The target is a bacterial DUF192 domain-containing protein.

Target sequence: MNYRQSHYWVALSLGLAALAFGPVSAADRAQISVGPATFQVEMAQTDDERGRGLMFRREMPADQGMLFVQPVGPAMFWMKNTYIPLDLLYFDADGRLLQIQASAPPCATPHCPIYASAADNVRYILEINGGEAARRGIQPGDRLQLP

Starting binder sequence: MDEYRSRGYRFTVTELPDRLAYAIVERLPGAPPTTAAALDAVQEVAPRIEAELAARGRELSAYLYRPTPE

Here is the predicted structure of the unmutated complex.
């Protein structure tokens, strides 16, 4: 696996059907902050959006991510069909950062580990490139601010 | 839509485009409400869900927890 995350190309559908779809546009992202850091995130709010997540993405800019919004409860996330390392950040309903799973490795096998939240009261989950939480000084207790 | 049960949890499978599917995870009355209990249930049932989806040319993409309406 390649460790040079910042040099990954924006993944586009390079397959034989590239004419059907382009990459996700900037208009589909919201700006959020977590403590001192700012990210442009896709929102995953419906069951279908959360069910797909960041699967099949081969690269993501360092200032981008996906924010999952779920009913308050346990979070169970995995890296199945995720080809880049991710930090998984778990927040309560007030936007307080409860837990960071740092640099979860890619998983392209049929059986992937589940990264479950320790707390039972997770409302938001942020997925960003592996190592970005540490690089930006993000720590438990930091606040998620939505637009 | 397929339904499975494990350790007092119900798993309802919903199909997505691109040959994917996800499972909604619901606690049934009497099952422990903890993350550890939900994870145990997932780990017990997952091989069966994954094998049955694979036989249909589909891949499981997520387990989505749903609080019990109580």
């Amino acid at each position: 696996m390649n460790y040079r995350q910042s040099h990954y190309w924006v993944a586009l559908s390079l397959g034989l059907a590239a004419l059907a779809f382009g990459p996700v546009s900037a208009a589909d992202r919201a700006q959020i902050s977590v403590g001192p850091a700012t990210f442009q995130v896709e929102m995953a709010q419906t069951d279908d959006e959360r069910g797909r997540g960041l699967m099949f993405r081969r690269e993501m800019p360092a200032d981008q991510g996906m924010l999952f919004v779920q009913p308050v409860g346990p979070a169970m996330f995995w890296m199945k069909n995720t080809y880049i390392p991710l930090d998984l950040l778990y927040f309560d309903a007030d936007g307080r950062l409860l837990q960071i799973q740092a640099s979860a490795p890619p998983c392209a096998t049929p059986h992937c580990p589940i990264y479950a939240s320790a707390a039972d009261n997770v409302r938001y989950i942020l997925e960003i490139n592996g190592g970005e939480a540490a690089r930006r000084g993000i720590q438990p207790g930091d606040r998620l601010q939505l637009p | 839509m397929d339904e499975y049960r494990s350790r007092g949890y119900r798993f309802t499978v919903t199909e997505l485009p691109d040959r994917l599917a996800y499972a909604i995870v619901e606690r049934l009355p009497g099952a422990p409400p903890t993350t550890a209990a939900a994870l145990d249930a997932v780990q017990e049932v997952a091989p069966r869900i994954e094998a049955e989806l694979a036989a249909r040319g589909r891949e499981l993409s997520a387990y989505l927890y749903r609080p019990t309406p109580e």

All structures and binding outcomes here are computed; none has been measured.

What follows from changing the binder's T to I at position 35 and E to R at position 59? Helical T35 touches target P74 and hydrogen-bonds to D120; loop residue E59 forms a salt bridge with target K80 and a hydrogen bond to N81.

Prediction: Binding is weaker than for the starting design, which remains the incumbent. I35 reaches target P74, M76 and A116, while R59 turns to F56. Both give up polar bonds, which the new nonpolar contacts apparently cannot replace.

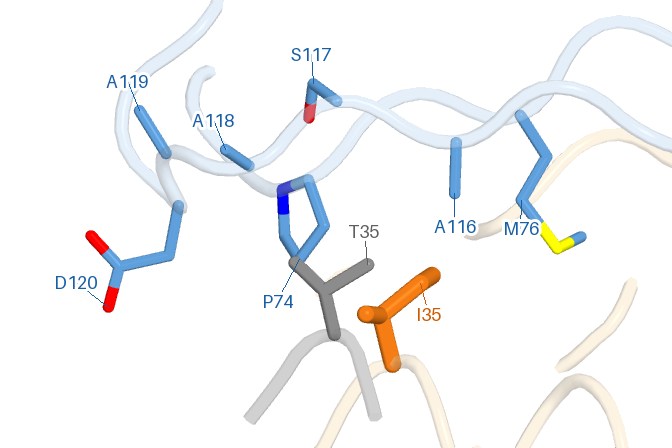
T to I at position 35 near target P74, M76 and D120, with the old side chain gray, the new one orange and target residues blue. Only one of the repeated predictions is pictured each time, with dashes for its possible hydrogen bonds; the discussion ignores those that don't recur across predictions.

How does the binder fare with L to I at position 20, A to G at position 38 and S to D at position 61? L20 rests on target F56 and A38 on M76. Loop residue S61 touches target M55 and hydrogen-bonds to the G51 backbone and, through its own backbone, to W78.

Prediction: The calculation strongly disfavors this variant. I20 adds target M55, but G38 only grazes M76, and D61 trades the G51 and W78 bonds for one to N81. Those lost bonds may matter most.

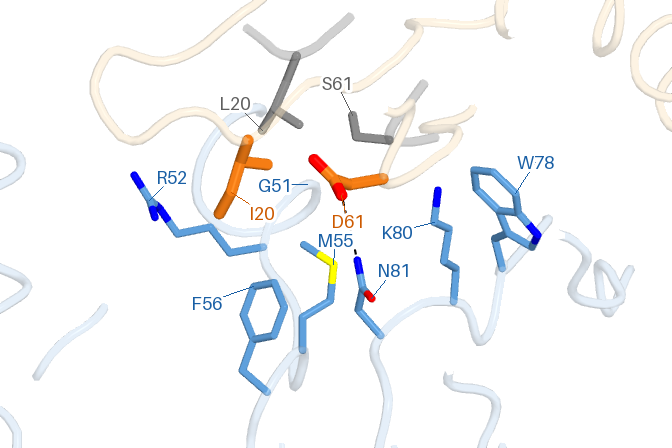
S to D at position 61 and L to I at position 20, near target G51, M55 and F56.

What about L to A at position 20 with E to R at position 59? These binder residues meet target F56 and the K80/N81 pair, respectively.

Prediction: The pair is deleterious. A20 reaches only target M55, and R59 again moves to F56. Both variants carrying R59 lose ground, suggesting that a positive charge is a poor partner for target K80.

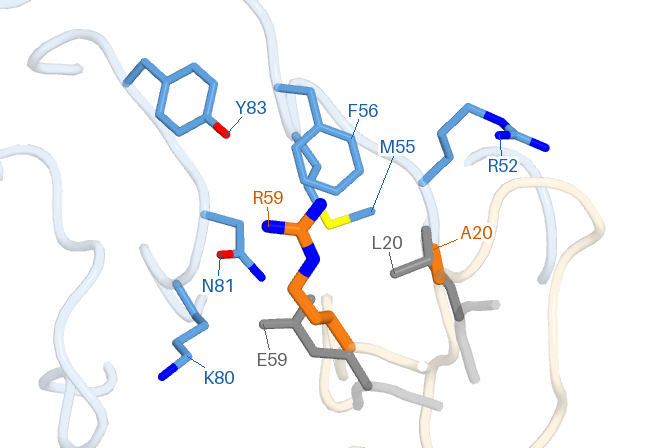
E to R at position 59 and L to A at position 20, near target M55, F56 and K80.

What is the effect of L to T at position 39 and S to L at position 61? Helical L39 contacts target I114, and S61 bonds to target G51 and W78.

Prediction: Binding is much weaker, and the binder cannot be placed reliably. Threonine offers less hydrophobic surface and leucine has no hydroxyl, so either could be responsible.

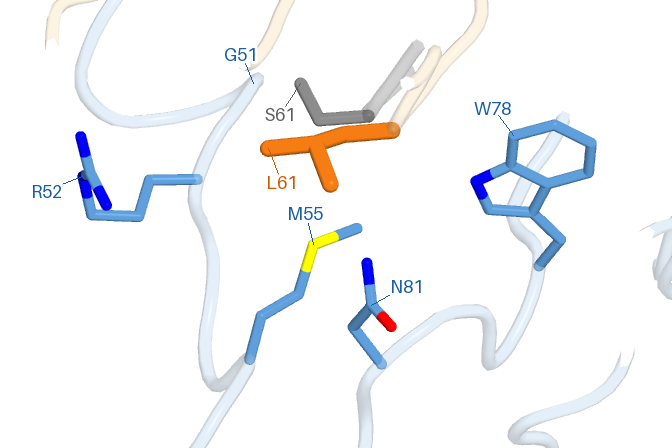
S to L at position 61, near target G51, M55 and W78.

How do L to Q at position 16 and S to F at position 61 compare with the incumbent? Strand residue L16 lies against target D48 and G51; S61 bonds to that glycine's backbone.

Prediction: They are strongly disfavored. Q16 hydrogen-bonds to target D48. F61 spreads over target G51, R52 and M55 and retains the W78 bond, but loses the one to G51. Bulk seems a poor exchange for that bond.

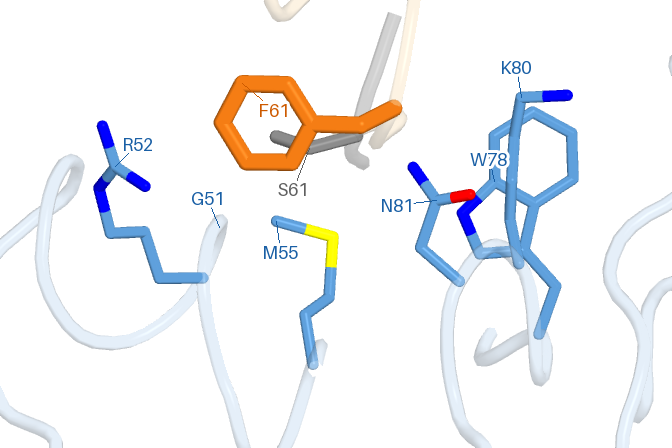
S to F at position 61, near target G51, R52 and M55.

What comes of S to W at position 61 with R to D at position 66? S61 sits by target G51 and M55, while R66 forms a salt bridge with target D47, close to the like-charged R50.

Prediction: The substitutions are highly deleterious and leave the binding mode uncertain. Tryptophan may crowd the serine's site, and aspartate could repel target D47.

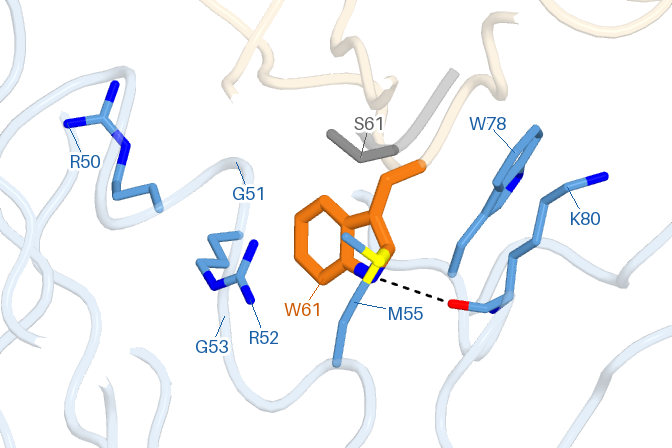
S to W at position 61, near target G51, M55 and W78.

How does the binder respond to T to V at position 35 and T to E at position 68? T35 meets target P74 and D120; T68 has no lasting target contact.

Prediction: Binding is weaker. V35 keeps target P74 but loses the D120 bond, and E68 stays unengaged. Since valine resembles threonine in shape, this result and the earlier isoleucine both suggest that the hydroxyl is useful.

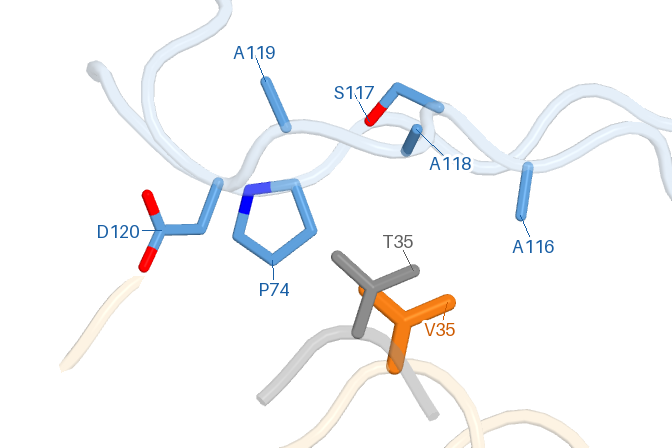
T to V at position 35, near target P74 and D120.

What happens with L to P at position 20, L to D at position 60 and A to S at position 62? These binder residues touch target F56, W78 and G51, respectively.

Prediction: The calculation disfavors them heavily and finds no dependable arrangement. Proline could disrupt the binder's strand, and aspartate would put a charge against the aromatic target W78.

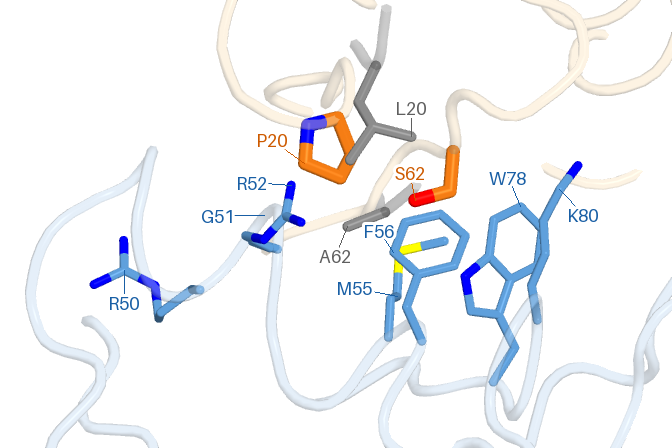
A to S at position 62 and L to P at position 20, laid onto the earlier design's pose near target G51 and F56.

What do A to L at position 46 and L to I at position 60 do? Helical A46 makes no consistent target contact, while loop residue L60 leans on target W78.

Prediction: They are beneficial, and this variant becomes the incumbent. Both L46 and I60 contact target W78, and binder L39 gains M76. Fuller hydrophobic coverage of the tryptophan is a likely reason, though neither substitution is tested alone.

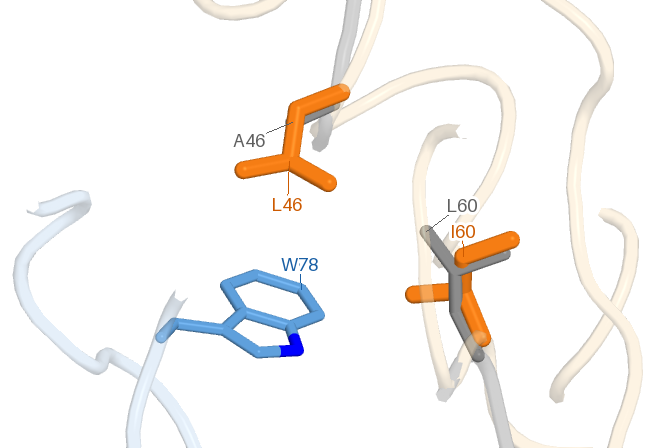
L to I at position 60 and A to L at position 46, around target W78.

What results from I to V at position 60 and Y to Q at position 65? I60 touches target W78, and strand residue Y65 lies over target G73 and P74.

Prediction: Binding is weaker than the incumbent's. V60 still meets target W78, but Q65 keeps only P74. A shorter branch and a missing ring probably cover less of this nonpolar surface.

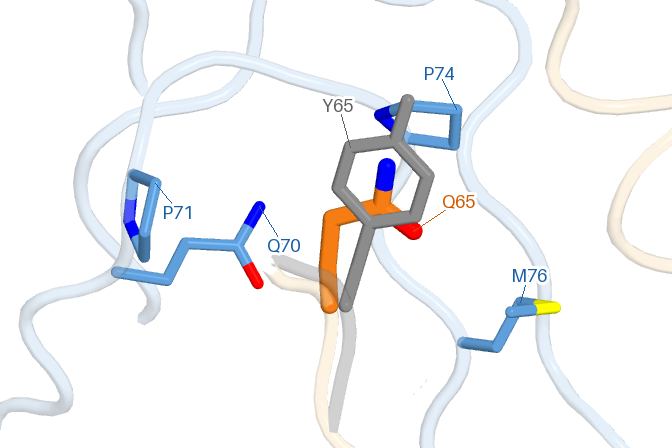
Y to Q at position 65 near target P71, P74 and M76, with the old binder laid onto the new pose.

How do L to R at position 64 and P to L at position 67 perform? Strand residue L64 lies against target D47 and R50, and loop residue P67 against target P71.

Prediction: This variant is strongly disfavored. R64 touches target R50 and F77 and bonds to the R50 backbone, while L67 shifts to V72. Bringing two arginines together may be costly, as may losing the proline's rigidity.

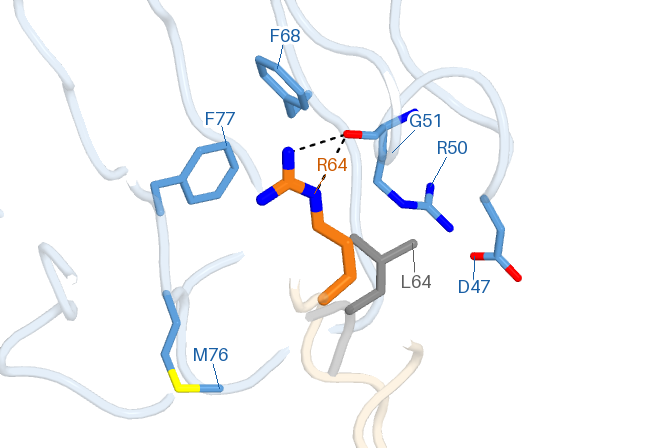
L to R at position 64, near target D47, R50 and F77.

What about L to E at position 16 with Y to L at position 63? L16 contacts target D48 and G51, and strand residue Y63 contacts target W78.

Prediction: Binding is stronger, making this the incumbent. L63 keeps target W78, and binder E50 gains a hydrogen bond to H111. Yet E16 sits near the like-charged target D48, and binder Y22 loses some contact. The contacts do not readily explain the gain; leucine may simply fit better beside the tryptophan.

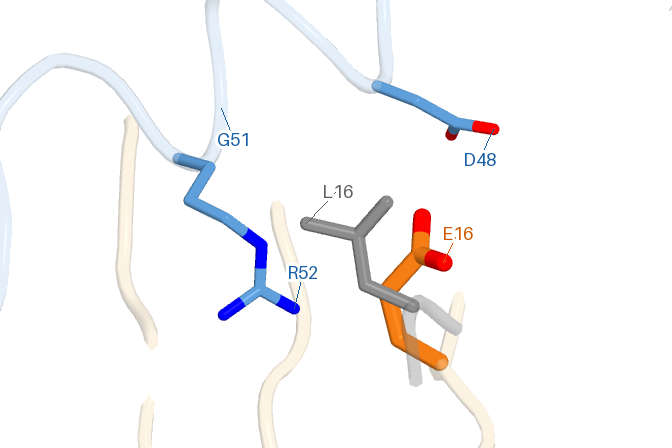
L to E at position 16, near target D48, G51 and R52.

What follows from S to T at position 61, A to P at position 62 and R to A at position 66? S61 bonds to target G51 and W78, A62 touches G51, and R66 pairs with target D47.

Prediction: Together they are highly deleterious. T61 preserves the bond to target G51 but not to W78, and P62 touches both residues. A66 loses the salt bridge, and binder L63 leaves W78. Proline may distort this strand, compounding the lost charge pair.

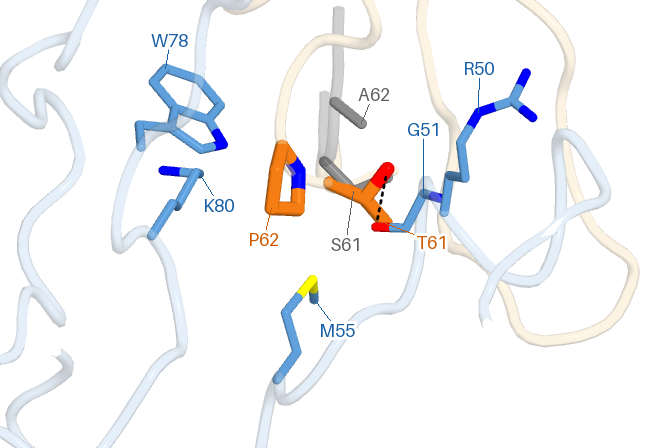
S to T at position 61 and A to P at position 62, near target G51, M55 and W78.

How does the binder fare with P to V at position 33 and A to L at position 62? Loop residue P33 only brushes target P74 and D120; A62 sits against target G51.

Prediction: Binding is far weaker, with no trustworthy placement. Every variant that enlarges position 62 fares badly, hinting at little room against the target glycine, although each carries other substitutions.

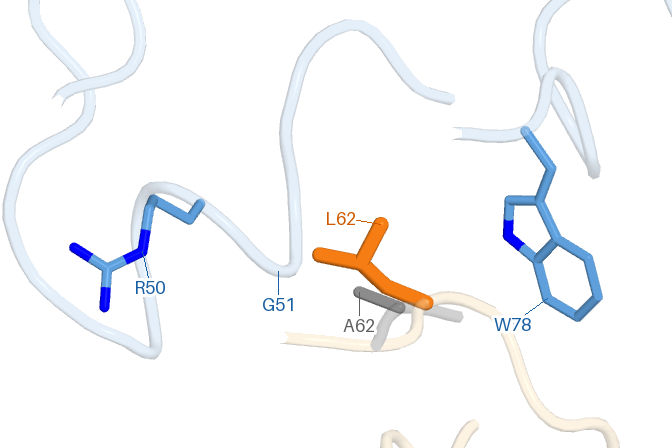
A to L at position 62, near target R50, G51 and W78.

What is the effect of Y to E at position 22 and L to F at position 46? Strand residue Y22 touches target D47 and hydrogen-bonds to D48, while L46 meets target W78.

Prediction: The calculation strongly disfavors the pair and cannot settle on a complex. Glutamate would face two target aspartates, and phenylalanine may be too bulky beside W78.

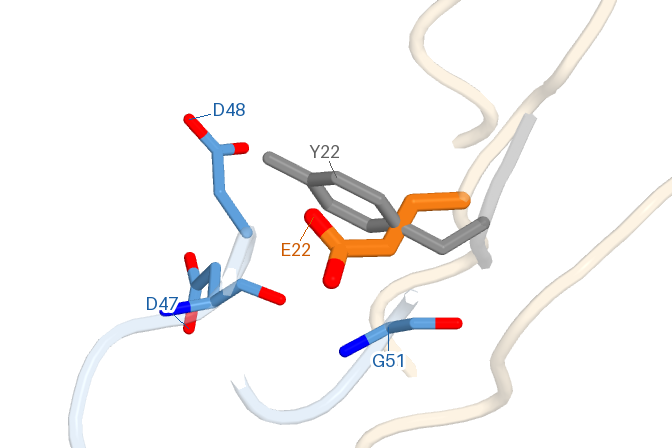
Y to E at position 22, laid onto the earlier design's pose near target D47, D48 and G51.

What comes of E to L at position 16, A to E at position 54 and T to S at position 68? E16 lies near target D48; neither A54 nor T68 steadily contacts the target.

Prediction: This variant is favored and becomes the incumbent. The restored L16 and binder Y22 regain close contact with target D48 and G51, and binder V25 reaches M76. Because E54 and S68 remain unengaged, relief of charge repulsion at position 16 is the likeliest explanation.

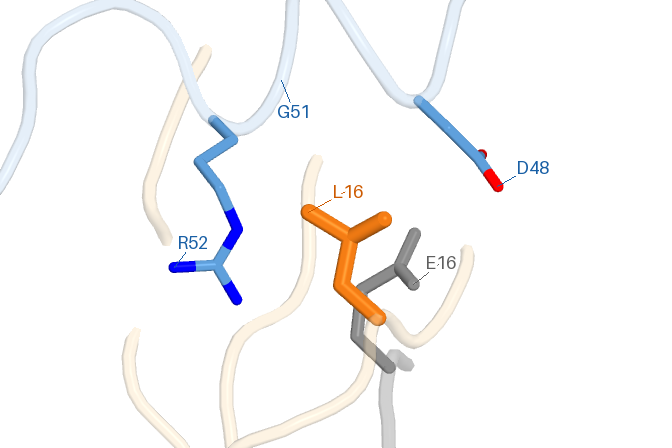
E to L at position 16, near target D48, G51 and R52.

What happens with R to G at position 19, L to D at position 20 and S to I at position 61? R19 has no regular target partner, L20 covers target M55 and F56, and S61 bonds to target G51 and W78.

Prediction: Binding is much weaker. Neither G19 nor D20 engages the target, and I61 keeps M55 and W78 but loses the G51 bond. Binder L16 also loses its contacts, suggesting that this edge of the interface loosens.

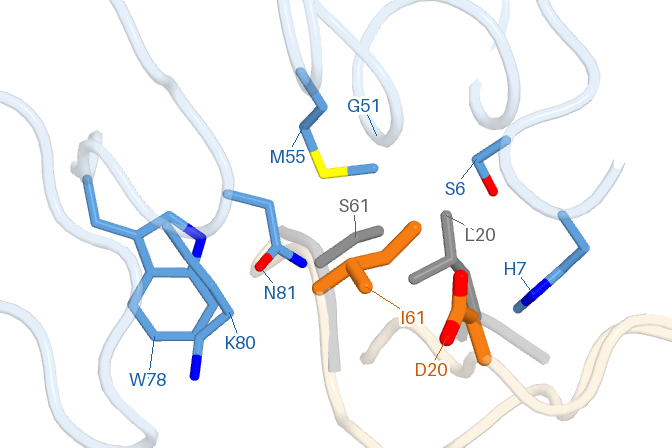
S to I at position 61 and L to D at position 20, near target G51, M55 and W78.

How do D to L at position 18 and P to H at position 67 compare with the incumbent? Loop residue D18 forms a salt bridge with target R52, and P67 rests against target P71.

Prediction: They are strongly deleterious, and the binder's position becomes uncertain. Leucine cannot form the salt bridge, and histidine may fit poorly against the target proline.

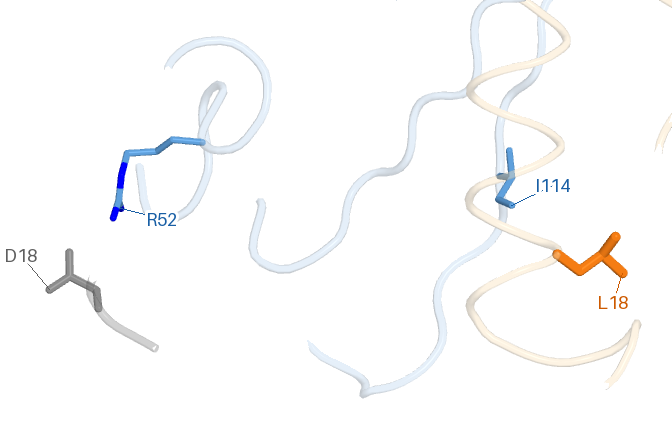
D to L at position 18, laid onto the earlier design's pose near target R52.

What do A to L at position 38 and L to Y at position 39 do? Both binder residues touch target M76, and L39 also reaches I114 and A116.

Prediction: The calculation disfavors them by a wide margin. L38 adds target P74, while Y39 loses A116. Binder V25 and Y65 lose target M76, and L63 loses W78, suggesting that the larger side chains displace their neighbors.

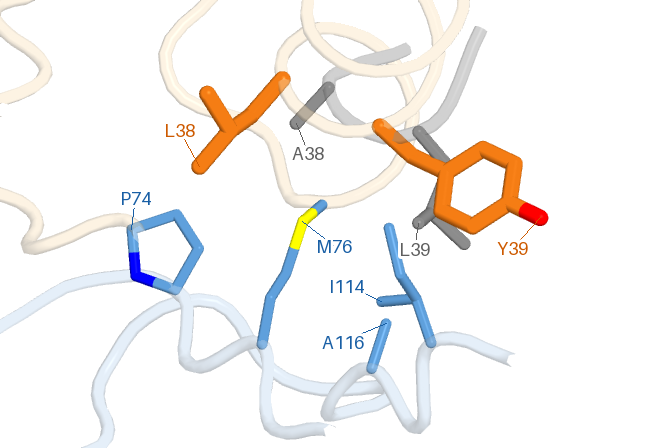
L to Y at position 39 and A to L at position 38, near target P74, M76 and I114.

The best design overall carries A to L at position 46, A to E at position 54, L to I at position 60, Y to L at position 63 and T to S at position 68. Its predicted binding is far stronger than the starting design's, with a confidently modelled interface.

Final binder sequence: MDEYRSRGYRFTVTELPDRLAYAIVERLPGAPPTTAAALDAVQEVLPRIEAELEARGREISALLYRPSPE

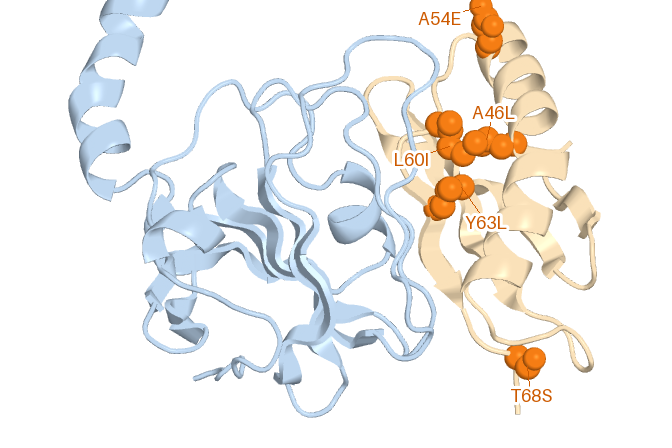
The final complex, with the target pale blue, the binder pale orange and side chains that differ from the start as orange spheres.

The predictions favor a close hydrophobic fit, though individual preferences are inferred from combined substitutions. Target W78 suits aliphatic side chains at binder positions 46, 60 and 63. The target patch of P74, M76 and I114 suits binder A38, L39 and Y65, while binder L20 covers target M55 and F56, and P67 meets target P71. Around target G51, the calculation favors a small serine at binder position 61 and alanine at 62, flanked by L16, Y22 and L64.

The favored polar anchors are binder D18 with target R52, R66 with target D47, E59 by target K80 and N81, and T35 bonding to the target's S117–D120 loop. The predictions argue against extra bulk at binder positions 38, 39, 61 and 62, prolines in the contacting strands, acidic residues facing target D47 and D48 or the hydrophobic patches, and arginine beside target R50 at position 64 or K80 at position 59.